Reshaping a nanobody's interface with ClpS

The target was the bacterial ATP-dependent Clp protease adapter protein ClpS: MYKVLMLNDDYTPMDFVVHILLKYFQKSEDEAVQIMLNVHQTGVGICGVYSFEIAETKVMQVIDDAKRNEHPLQCTLEKE

The starting binder was this nanobody: EVQLVESGGGLVQAGGSLRLSCVASGIDVEDSVLAWYRQPPGNERDWVATILEQSTYYADSVKGRFTVSRDNAKNTLYLQMNSLEPEDTATYYCWDYMRDIWGQGTLVTVSS

Modelled complex:
């Protein structure tokens, strides 16, 4: 199983991070806000844990959405 | 010191409206991530609404009936509650996500 990680940066809006968590990671709105704040305050947060293929797809979706919206948001995966 | 003070609760008939206020000191509501929670009698606190930058988020049970907003000049968070139902009876709290600071709460009782 692989963790999908989101990295903080000083430029991506907080509400865009919440949008990503809602759209791709099936978080409730309250949970998404809490994960976003954890990323903001600590530098990195876990968006979810998935099989390699699913985790890779989610990372690609996040990066594509961020690029379309001109945000530098970084997302990666790490073996659990 | 950061402080959040709720007001505006009371007794209201089903179908009625109330507006709750949360006055902040020690922080600016404009730069904060703030939420309303409620605790029905004998139950856990439930999330109601959050305001974050230019976005608002709502629990499904209140969507279309409740509106969260803020007035930066008065440093105040609001919850406009319309079409109230007995199930909305609870103590309502405002909360600062970043500082983990709660207000004292304001009681809303909705009678049928």
């Amino acid at each position: 199983m692989y963790k999908v990680l989101m990295l903080n940066d000083d430029y991506t809006p907080m509400d865009f991070v919440v949008h990503i968590l809602l759209k791709y990671f099936q978080k409730s709105e309250d949970e998404a806000v809490q994960i976003m704040l954890n990323v903001h305050q600590t530098g990195v947060g876990i968006c979810g844990v998935y099989s390699f293929e699913i985790a890779e797809t989610k990372v690609m979706q996040v990066i594509d959405d961020a690029k379309r919206n001109e945000h530098p948001l970084q997302c990666t995966l790490e073996k659990e | 010191e950061v402080q959040l003070v709720e007001s505006g609760g009371g007794l209201v008939q089903a179908g009625g409206s109330l507006r709750l206020s949360c006055v902040a000191s020690g922080i600016d509501v404009e730069d904060s991530v703030l939420a309303w929670y409620r605790q029905p009698p004998g139950n856990e606190r439930d999330w109601v609404a959050t305001i974050l930058e230019q976005s608002t988020y709502y629990a499904d049970s209140v969507k279309g009936r409740f509106t969260v907003s803020r007035d930066n000049a008065k440093n105040t968070l609001y919850l406009q509650m319309n079409s109230l139902e007995p199930e909305d009876t609870a103590t309502y709290y405002c909360w600062d996500y970043m500082r983990d600071i709660w207000g004292q709460g304001t009681l809303v009782t909705v009678s049928s």

The site was mostly helical, with hydrophobic Met14, Val18, Val33 and Leu37 alongside acidic Asp15, Glu29 and Asp30. The binder's CDR2 loop stretched from the target's Met14 and Asp15 to its Glu29, while CDR1 and CDR3 met its Leu37. Numbering is sequential along each chain and follows no antibody scheme.

Every structure and effect here came from a model's computed assessment of the interface, and none was measured. Each variant was made from the running best and compared with it.

The first variant combined Val33Ile in CDR1 with Leu52Gln in CDR2, and was far less likely to bind, by the model. The binder's Val33 had touched target Leu37, and its Leu52 had rested against target Met14, Asp15 and Met36. Afterwards the nanobody could not be placed reliably. A polar amide may have suited the methionines poorly, but either mutation could have been responsible.

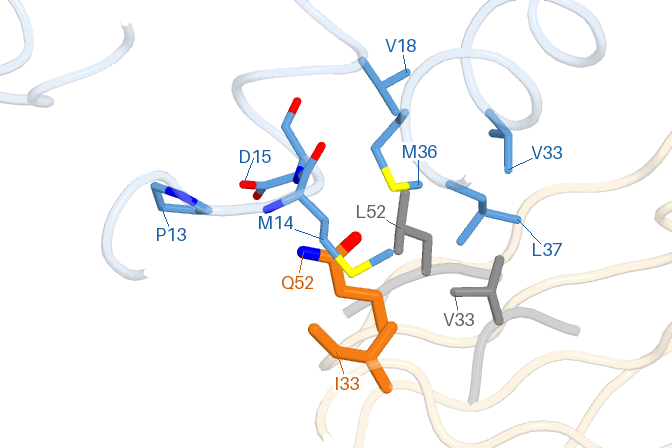
Leu52Gln and Val33Ile near target Met14, Asp15, Met36 and Leu37, with old side chains gray, new ones orange and target residues blue. Throughout, dashed lines are the polar contacts of just the one model drawn; a bond that most other predictions lack is treated as absent in the text.

With Leu52Phe and Tyr57Phe, both in CDR2, the modelled interface deteriorated sharply. The binder's Tyr57 had lain across target Val18, Leu22, Glu29 and Val33. No dependable pose remained to show whether the trouble was the missing hydroxyl there or the bulkier ring at position 52.

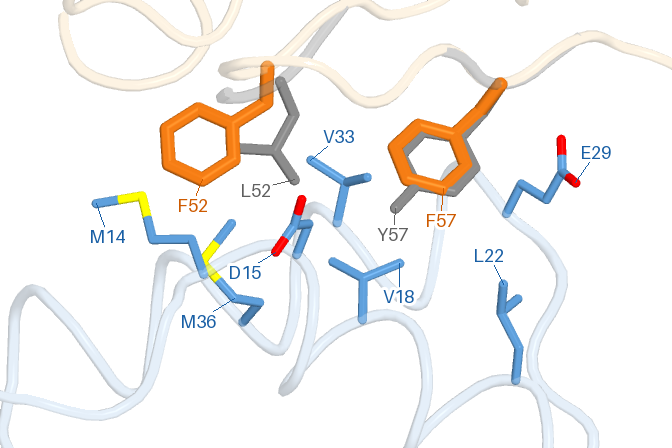
Leu52Phe and Tyr57Phe laid onto the earlier design's pose, with target Met14, Val18, Glu29 and Val33.

The CDR2 mutations Glu53Asp and Ser55His made binding much less likely, by the model. The binder's Glu53 had hydrogen-bonded to the backbone of target Met14 and Asp15, and its Ser55 to Asp15. The new arrangement was uncertain, but the shorter aspartate may have lacked the reach, or histidine may have crowded the loop.

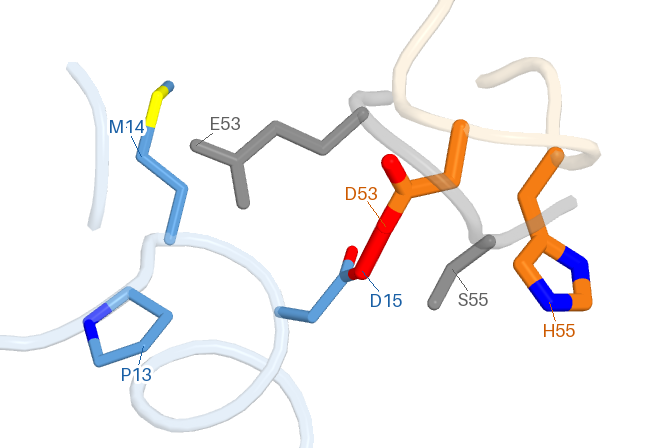
Glu53Asp and Ser55His beside target Pro13, Met14 and Asp15.

Leu52Asp, on its own, caused a large deterioration in the modelled interface and left the pose unresolved. It put a negative charge where leucine had nestled against the target's methionines and the already negative Asp15, so lost hydrophobic contact and repulsion were both plausible causes.

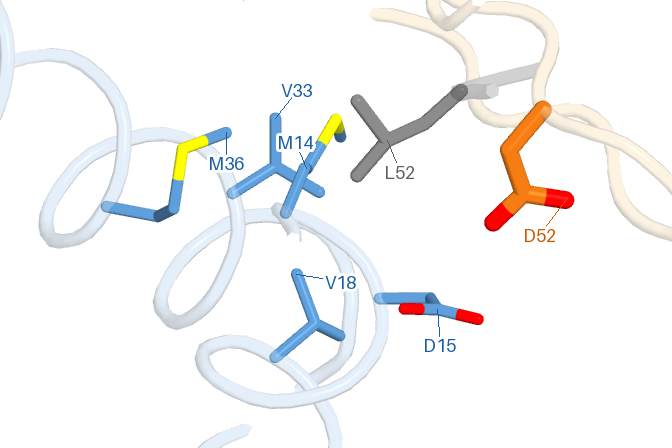
Leu52Asp among target Met14, Asp15 and Met36.

When Leu52Val was paired with Met98Phe in CDR3, the modelled interface improved, and this variant became the running best. The smaller valine kept leucine's contacts with target Met14, Asp15 and Met36, while binder position 98 moved from target Leu37 to His40. The binder's Val33 switched from target Leu37 to Met14. Its Tyr97 gave up target Asp30 and Val33 and gained a hydrogen bond to the Leu37 backbone. CDR3 seemed to have resettled, although this comparison could not divide the credit between the mutations.

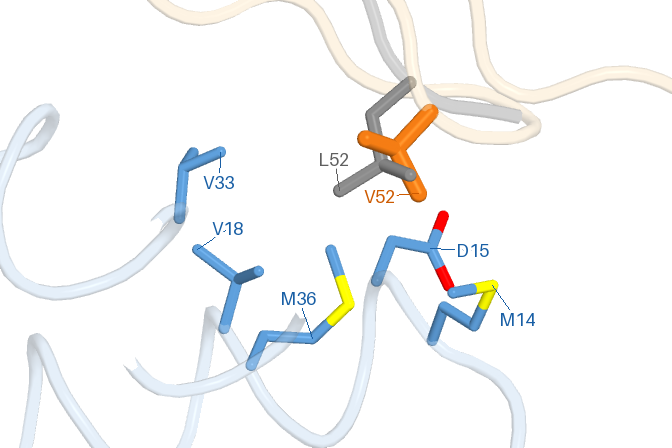
Leu52Val among target Met14, Asp15 and Met36.

Tyr97Ile, in CDR3, left the nanobody less likely to bind, by the model. In the running best, the tyrosine lay against target Leu37 and His40, with hydrogen bonds to His40 and to the backbone of Leu37 and Gln41. Isoleucine kept only the packing against Leu37, which suggested that hydrophobicity alone could not replace a long ring with a polar tip.

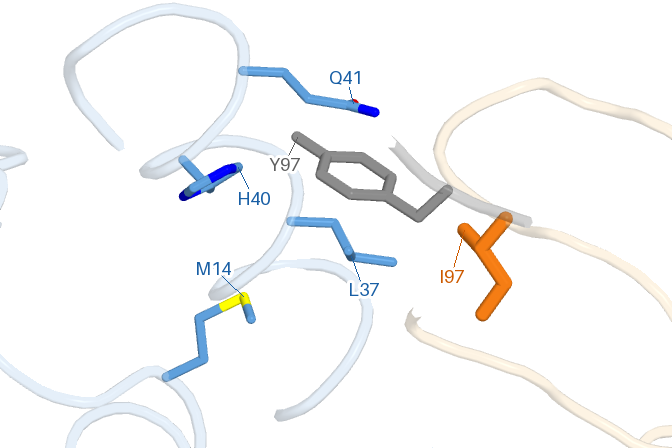
Tyr97Ile beside target Leu37, His40 and Gln41.

After Asp28Thr in CDR1, the modelled interface was essentially unchanged, and the mutation was not kept. Neither side chain touched the target consistently, which probably explained why losing the charge mattered so little.

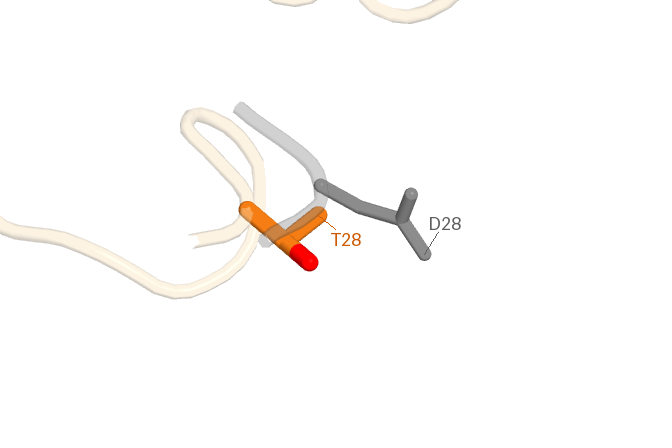
Asp28Thr, with no target residue close enough to be drawn.

Arg99Ser, in CDR3, made the nanobody far more likely to bind, by the model, and was carried forward. Neither arginine nor serine had a persistent contact with the target, so direct contacts did not explain the gain. Elsewhere, binder Trp95 came to rest on target Leu37, while binder Val52 lost target Met36 and binder Tyr97 lost its bond to the Leu37 backbone. Removing a long, charged side chain may have let the loop settle differently.

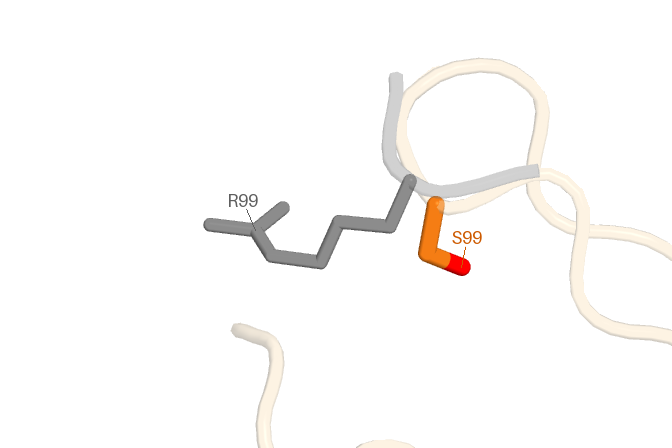
Arg99Ser, with no target residue near enough to appear.

The next variant carried Val52Tyr and Tyr58Glu in CDR2, and its modelled interface deteriorated badly. Binder Val52 had touched target Met14, and the backbone of binder Tyr58 had hydrogen-bonded to target Glu29. No trustworthy pose emerged. Tyrosine may have been too large for position 52, or the new glutamate may have been repelled by Glu29.

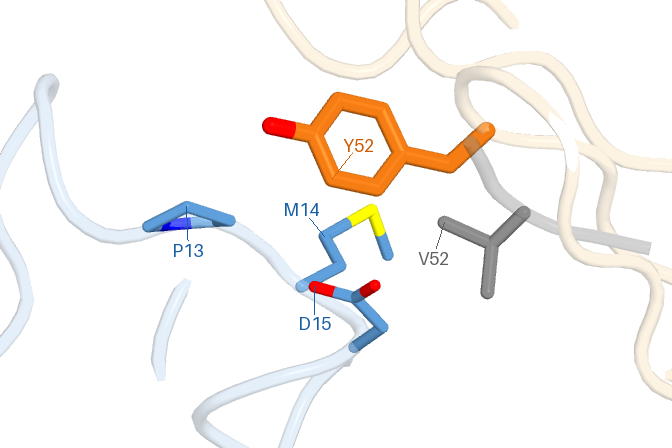
Val52Tyr beside target Pro13, Met14 and Asp15.

Glu53Arg together with Tyr97Pro was far less likely to bind, by the model. Arginine replaced a like-charge pairing with a salt bridge to target Asp15, but lost glutamate's hydrogen bonds to the Met14 and Asp15 backbone. Proline still touched target Leu37 and made a backbone hydrogen bond to Gln41, yet gave up Met14 and His40. Whichever mutation cost more, the attractive-looking salt bridge did not make up for it.

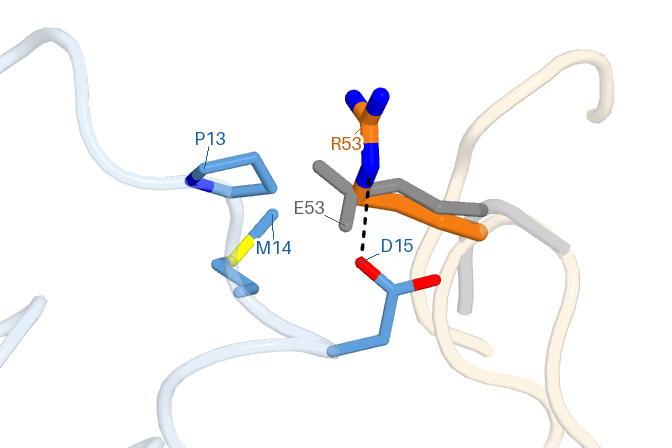
Glu53Arg beside target Pro13, Met14 and Asp15.

Ser55Arg and Tyr57Leu brought a steep deterioration in the modelled interface. Serine had sat against target Asp15 and hydrogen-bonded to it, whereas arginine bonded to that residue's backbone and stretched to Val18 and His19. Leucine touched target Val18, Glu29 and Val33, as tyrosine had. The close fit of the serine or the broad face of the ring may have been missed.

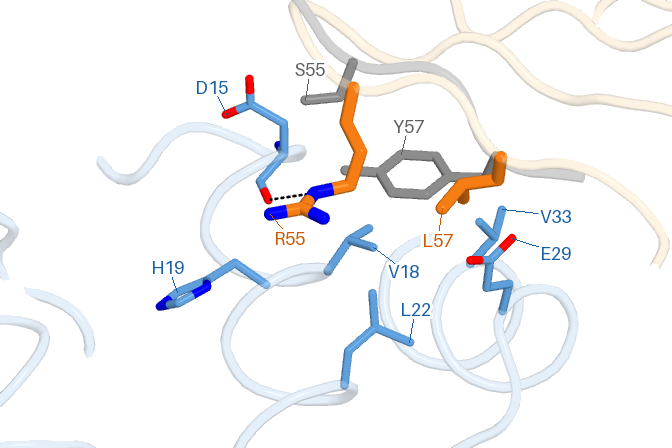
Ser55Arg and Tyr57Leu with target Asp15, Val18, His19, Glu29 and Val33.

Ser55Asn alone made binding much less likely, by the model. Asparagine still hydrogen-bonded to target Asp15 but no longer packed against it. Nearby, binder Glu53 lost its hold on target Pro13 and Met14, including the bond to the Met14 backbone. Even a modestly larger side chain appeared to unsettle its neighbours.

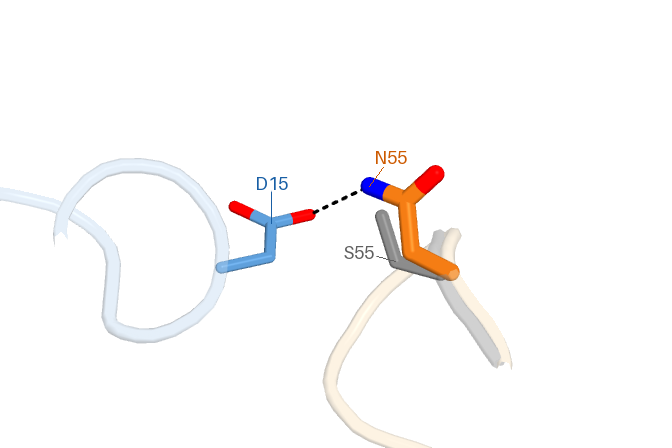
Ser55Asn next to target Asp15.

With Tyr57His, the modelled interface deteriorated greatly. Histidine retained target Val18, Glu29 and Val33 as partners, but binder Ser55 let go of target Asp15, and binder Trp95 of target Leu37. The smaller, more polar ring may have seated the nanobody less well, with effects across the site.

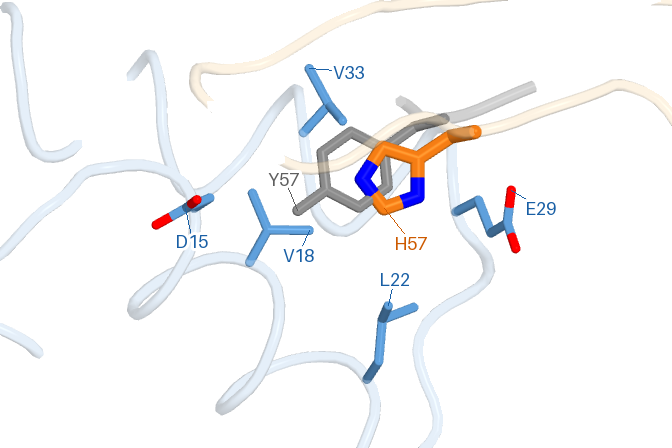
Tyr57His with target Asp15, Val18, Glu29 and Val33.

Val52Leu restored the starting residue, and the variant was less likely to bind, by the model. Leucine touched target Asp15 as well as Met14, and binder Phe98 also reached Met14, so lost contacts were not the explanation. This reversal isolated a benefit of valine in the running best, perhaps because its compact shape fitted better.

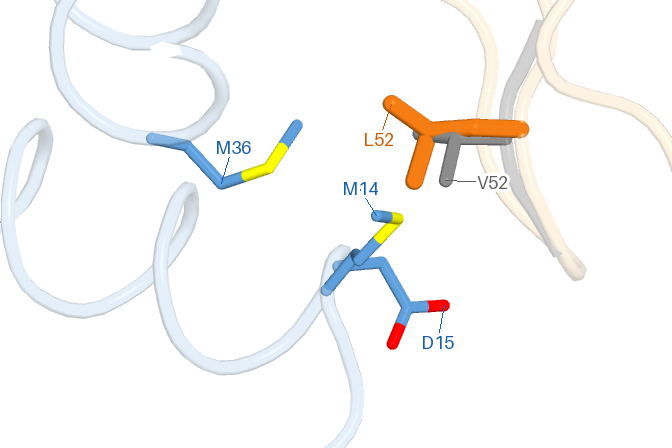
Val52Leu among target Met14, Asp15 and Met36.

At the start of CDR2, Thr50Arg made the modelled interface deteriorate severely. Arginine kept threonine's contact with target Val33 and added a salt bridge to Asp30. However, the binder's framework residue Trp47 came away from target Glu29 and Asp30, and its Ser55 stopped packing against target Asp15. The long side chain seemed to gain its bridge by displacing existing contacts.

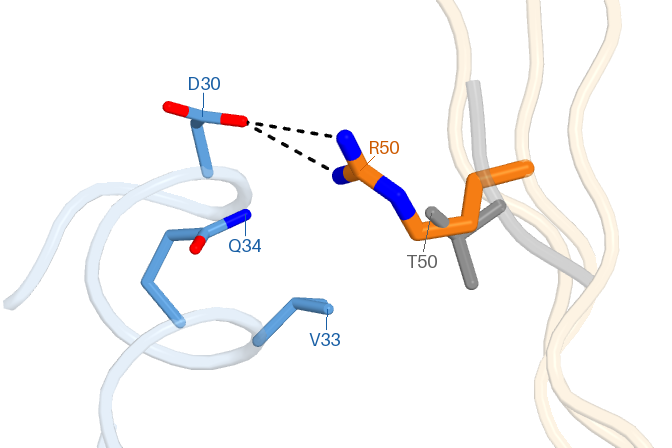
Thr50Arg beside target Asp30, Val33 and Gln34.

The Tyr57Ala variant was far less likely to bind, by the model, which found no convincing placement for it. Cutting the ring back to a methyl group presumably left target Val18, Glu29 and Val33 largely uncovered.

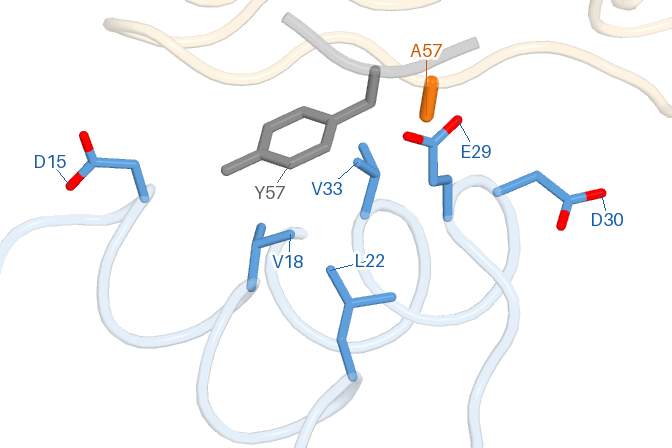
Tyr57Ala with target Val18, Leu22, Glu29 and Val33.

Combining Glu53Lys with Tyr97Asn led to a major deterioration of the modelled interface. Glutamate had bonded to the target backbone at Met14 and Asp15, and tyrosine had spanned target Met14, Leu37 and His40. The new contacts could not be established, but lysine's side chain cannot accept hydrogen bonds and asparagine offers little hydrophobic surface, so either could have contributed.

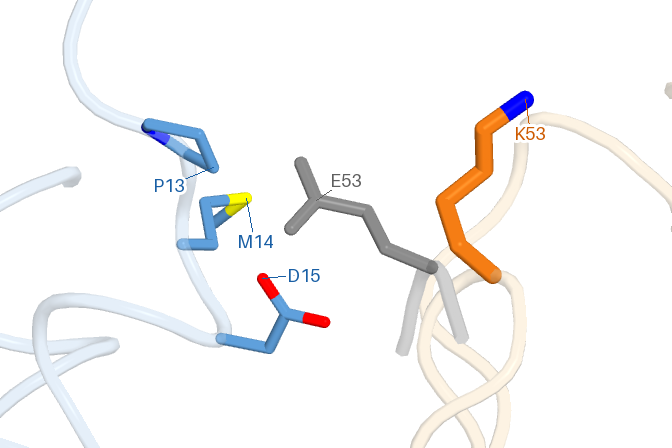
Glu53Lys laid onto the earlier design's pose, beside target Pro13, Met14 and Asp15.

With Val52Ile and Tyr97Arg, binding became much less likely, by the model. Both original residues had touched target Met14, and their replacements gave no settled pose. Putting a charge beside target Met14 and Leu37 was the more drastic chemistry, but leucine had already suggested that an extra carbon at binder position 52 could matter.

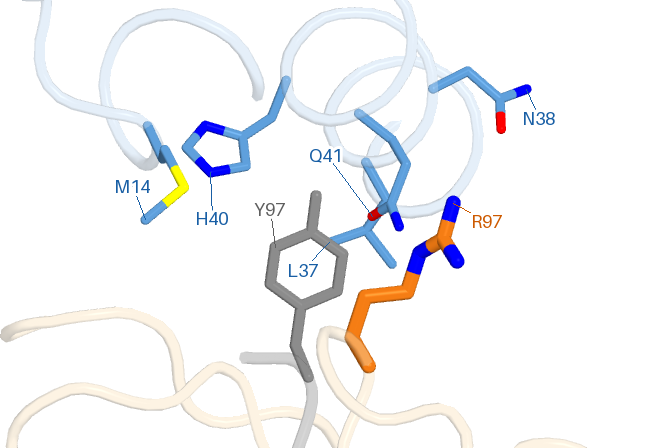
Tyr97Arg with target Met14, Leu37, His40 and Gln41.

Tyr57Asn came with Tyr97Phe, and the modelled interface deteriorated heavily, leaving the nanobody's position in doubt. Asparagine removed the ring that had covered target Val18 and Val33, while phenylalanine lacked the hydroxyl that had probably bonded to target His40. The pairing left the value of that hydroxyl unknown.

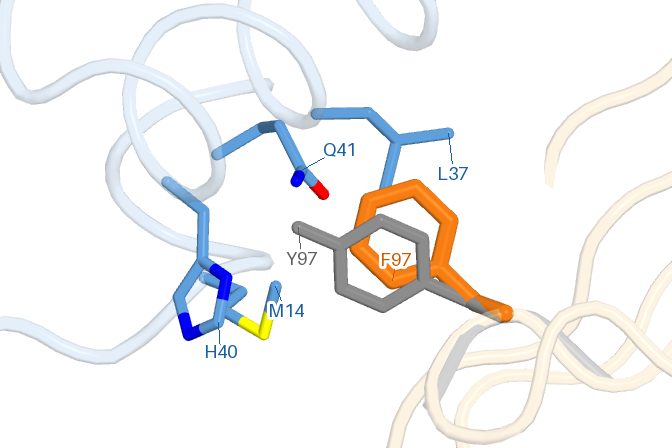
Tyr97Phe laid onto the earlier design's pose, with target Met14, Leu37 and His40.

The overall best design carried Leu52Val, Met98Phe and Arg99Ser, and was far more likely to bind than the start, by the model, with a confidently predicted interface.

Its sequence was: EVQLVESGGGLVQAGGSLRLSCVASGIDVEDSVLAWYRQPPGNERDWVATIVEQSTYYADSVKGRFTVSRDNAKNTLYLQMNSLEPEDTATYYCWDYFSDIWGQGTLVTVSS

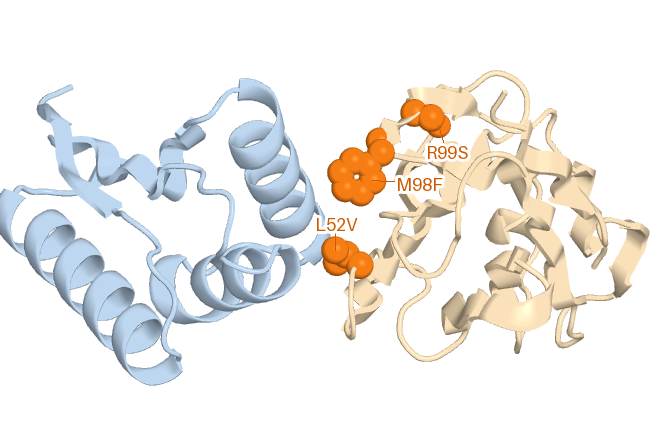
The whole final complex, with the target pale blue, the binder pale orange and the side chains changed by Leu52Val, Met98Phe and Arg99Ser as orange spheres.

For this target, the predictions favored a closely fitting CDR2. That meant a compact, hydrophobic Val52 against target Met14, Glu53 bonding to the target backbone despite the nearby negative charge, and a small, polar Ser55 at target Asp15. It also meant the broad ring of Tyr57 over target Val18, Glu29 and Val33, with a short Thr50 alongside. The binder's Trp47, Lys63 and Tyr58 backbone completed the contacts around target Glu29.

In CDR3, the predictions favored Tyr97 across target Met14, Leu37 and His40, and serine over arginine at position 99, which accompanied the arrival of Trp95 on target Leu37. Binder Phe98 was retained, though its own contribution was never isolated. The changes to avoid, by the model, were charge or extra bulk at binder position 52, longer side chains at 50 and 55, and replacement of the tyrosines at 57 and 97. Neither variant that gained a salt bridge to the target's acidic residues came out ahead, so the predictions favored preserving the existing packing and hydrogen bonds over adding opposite charges.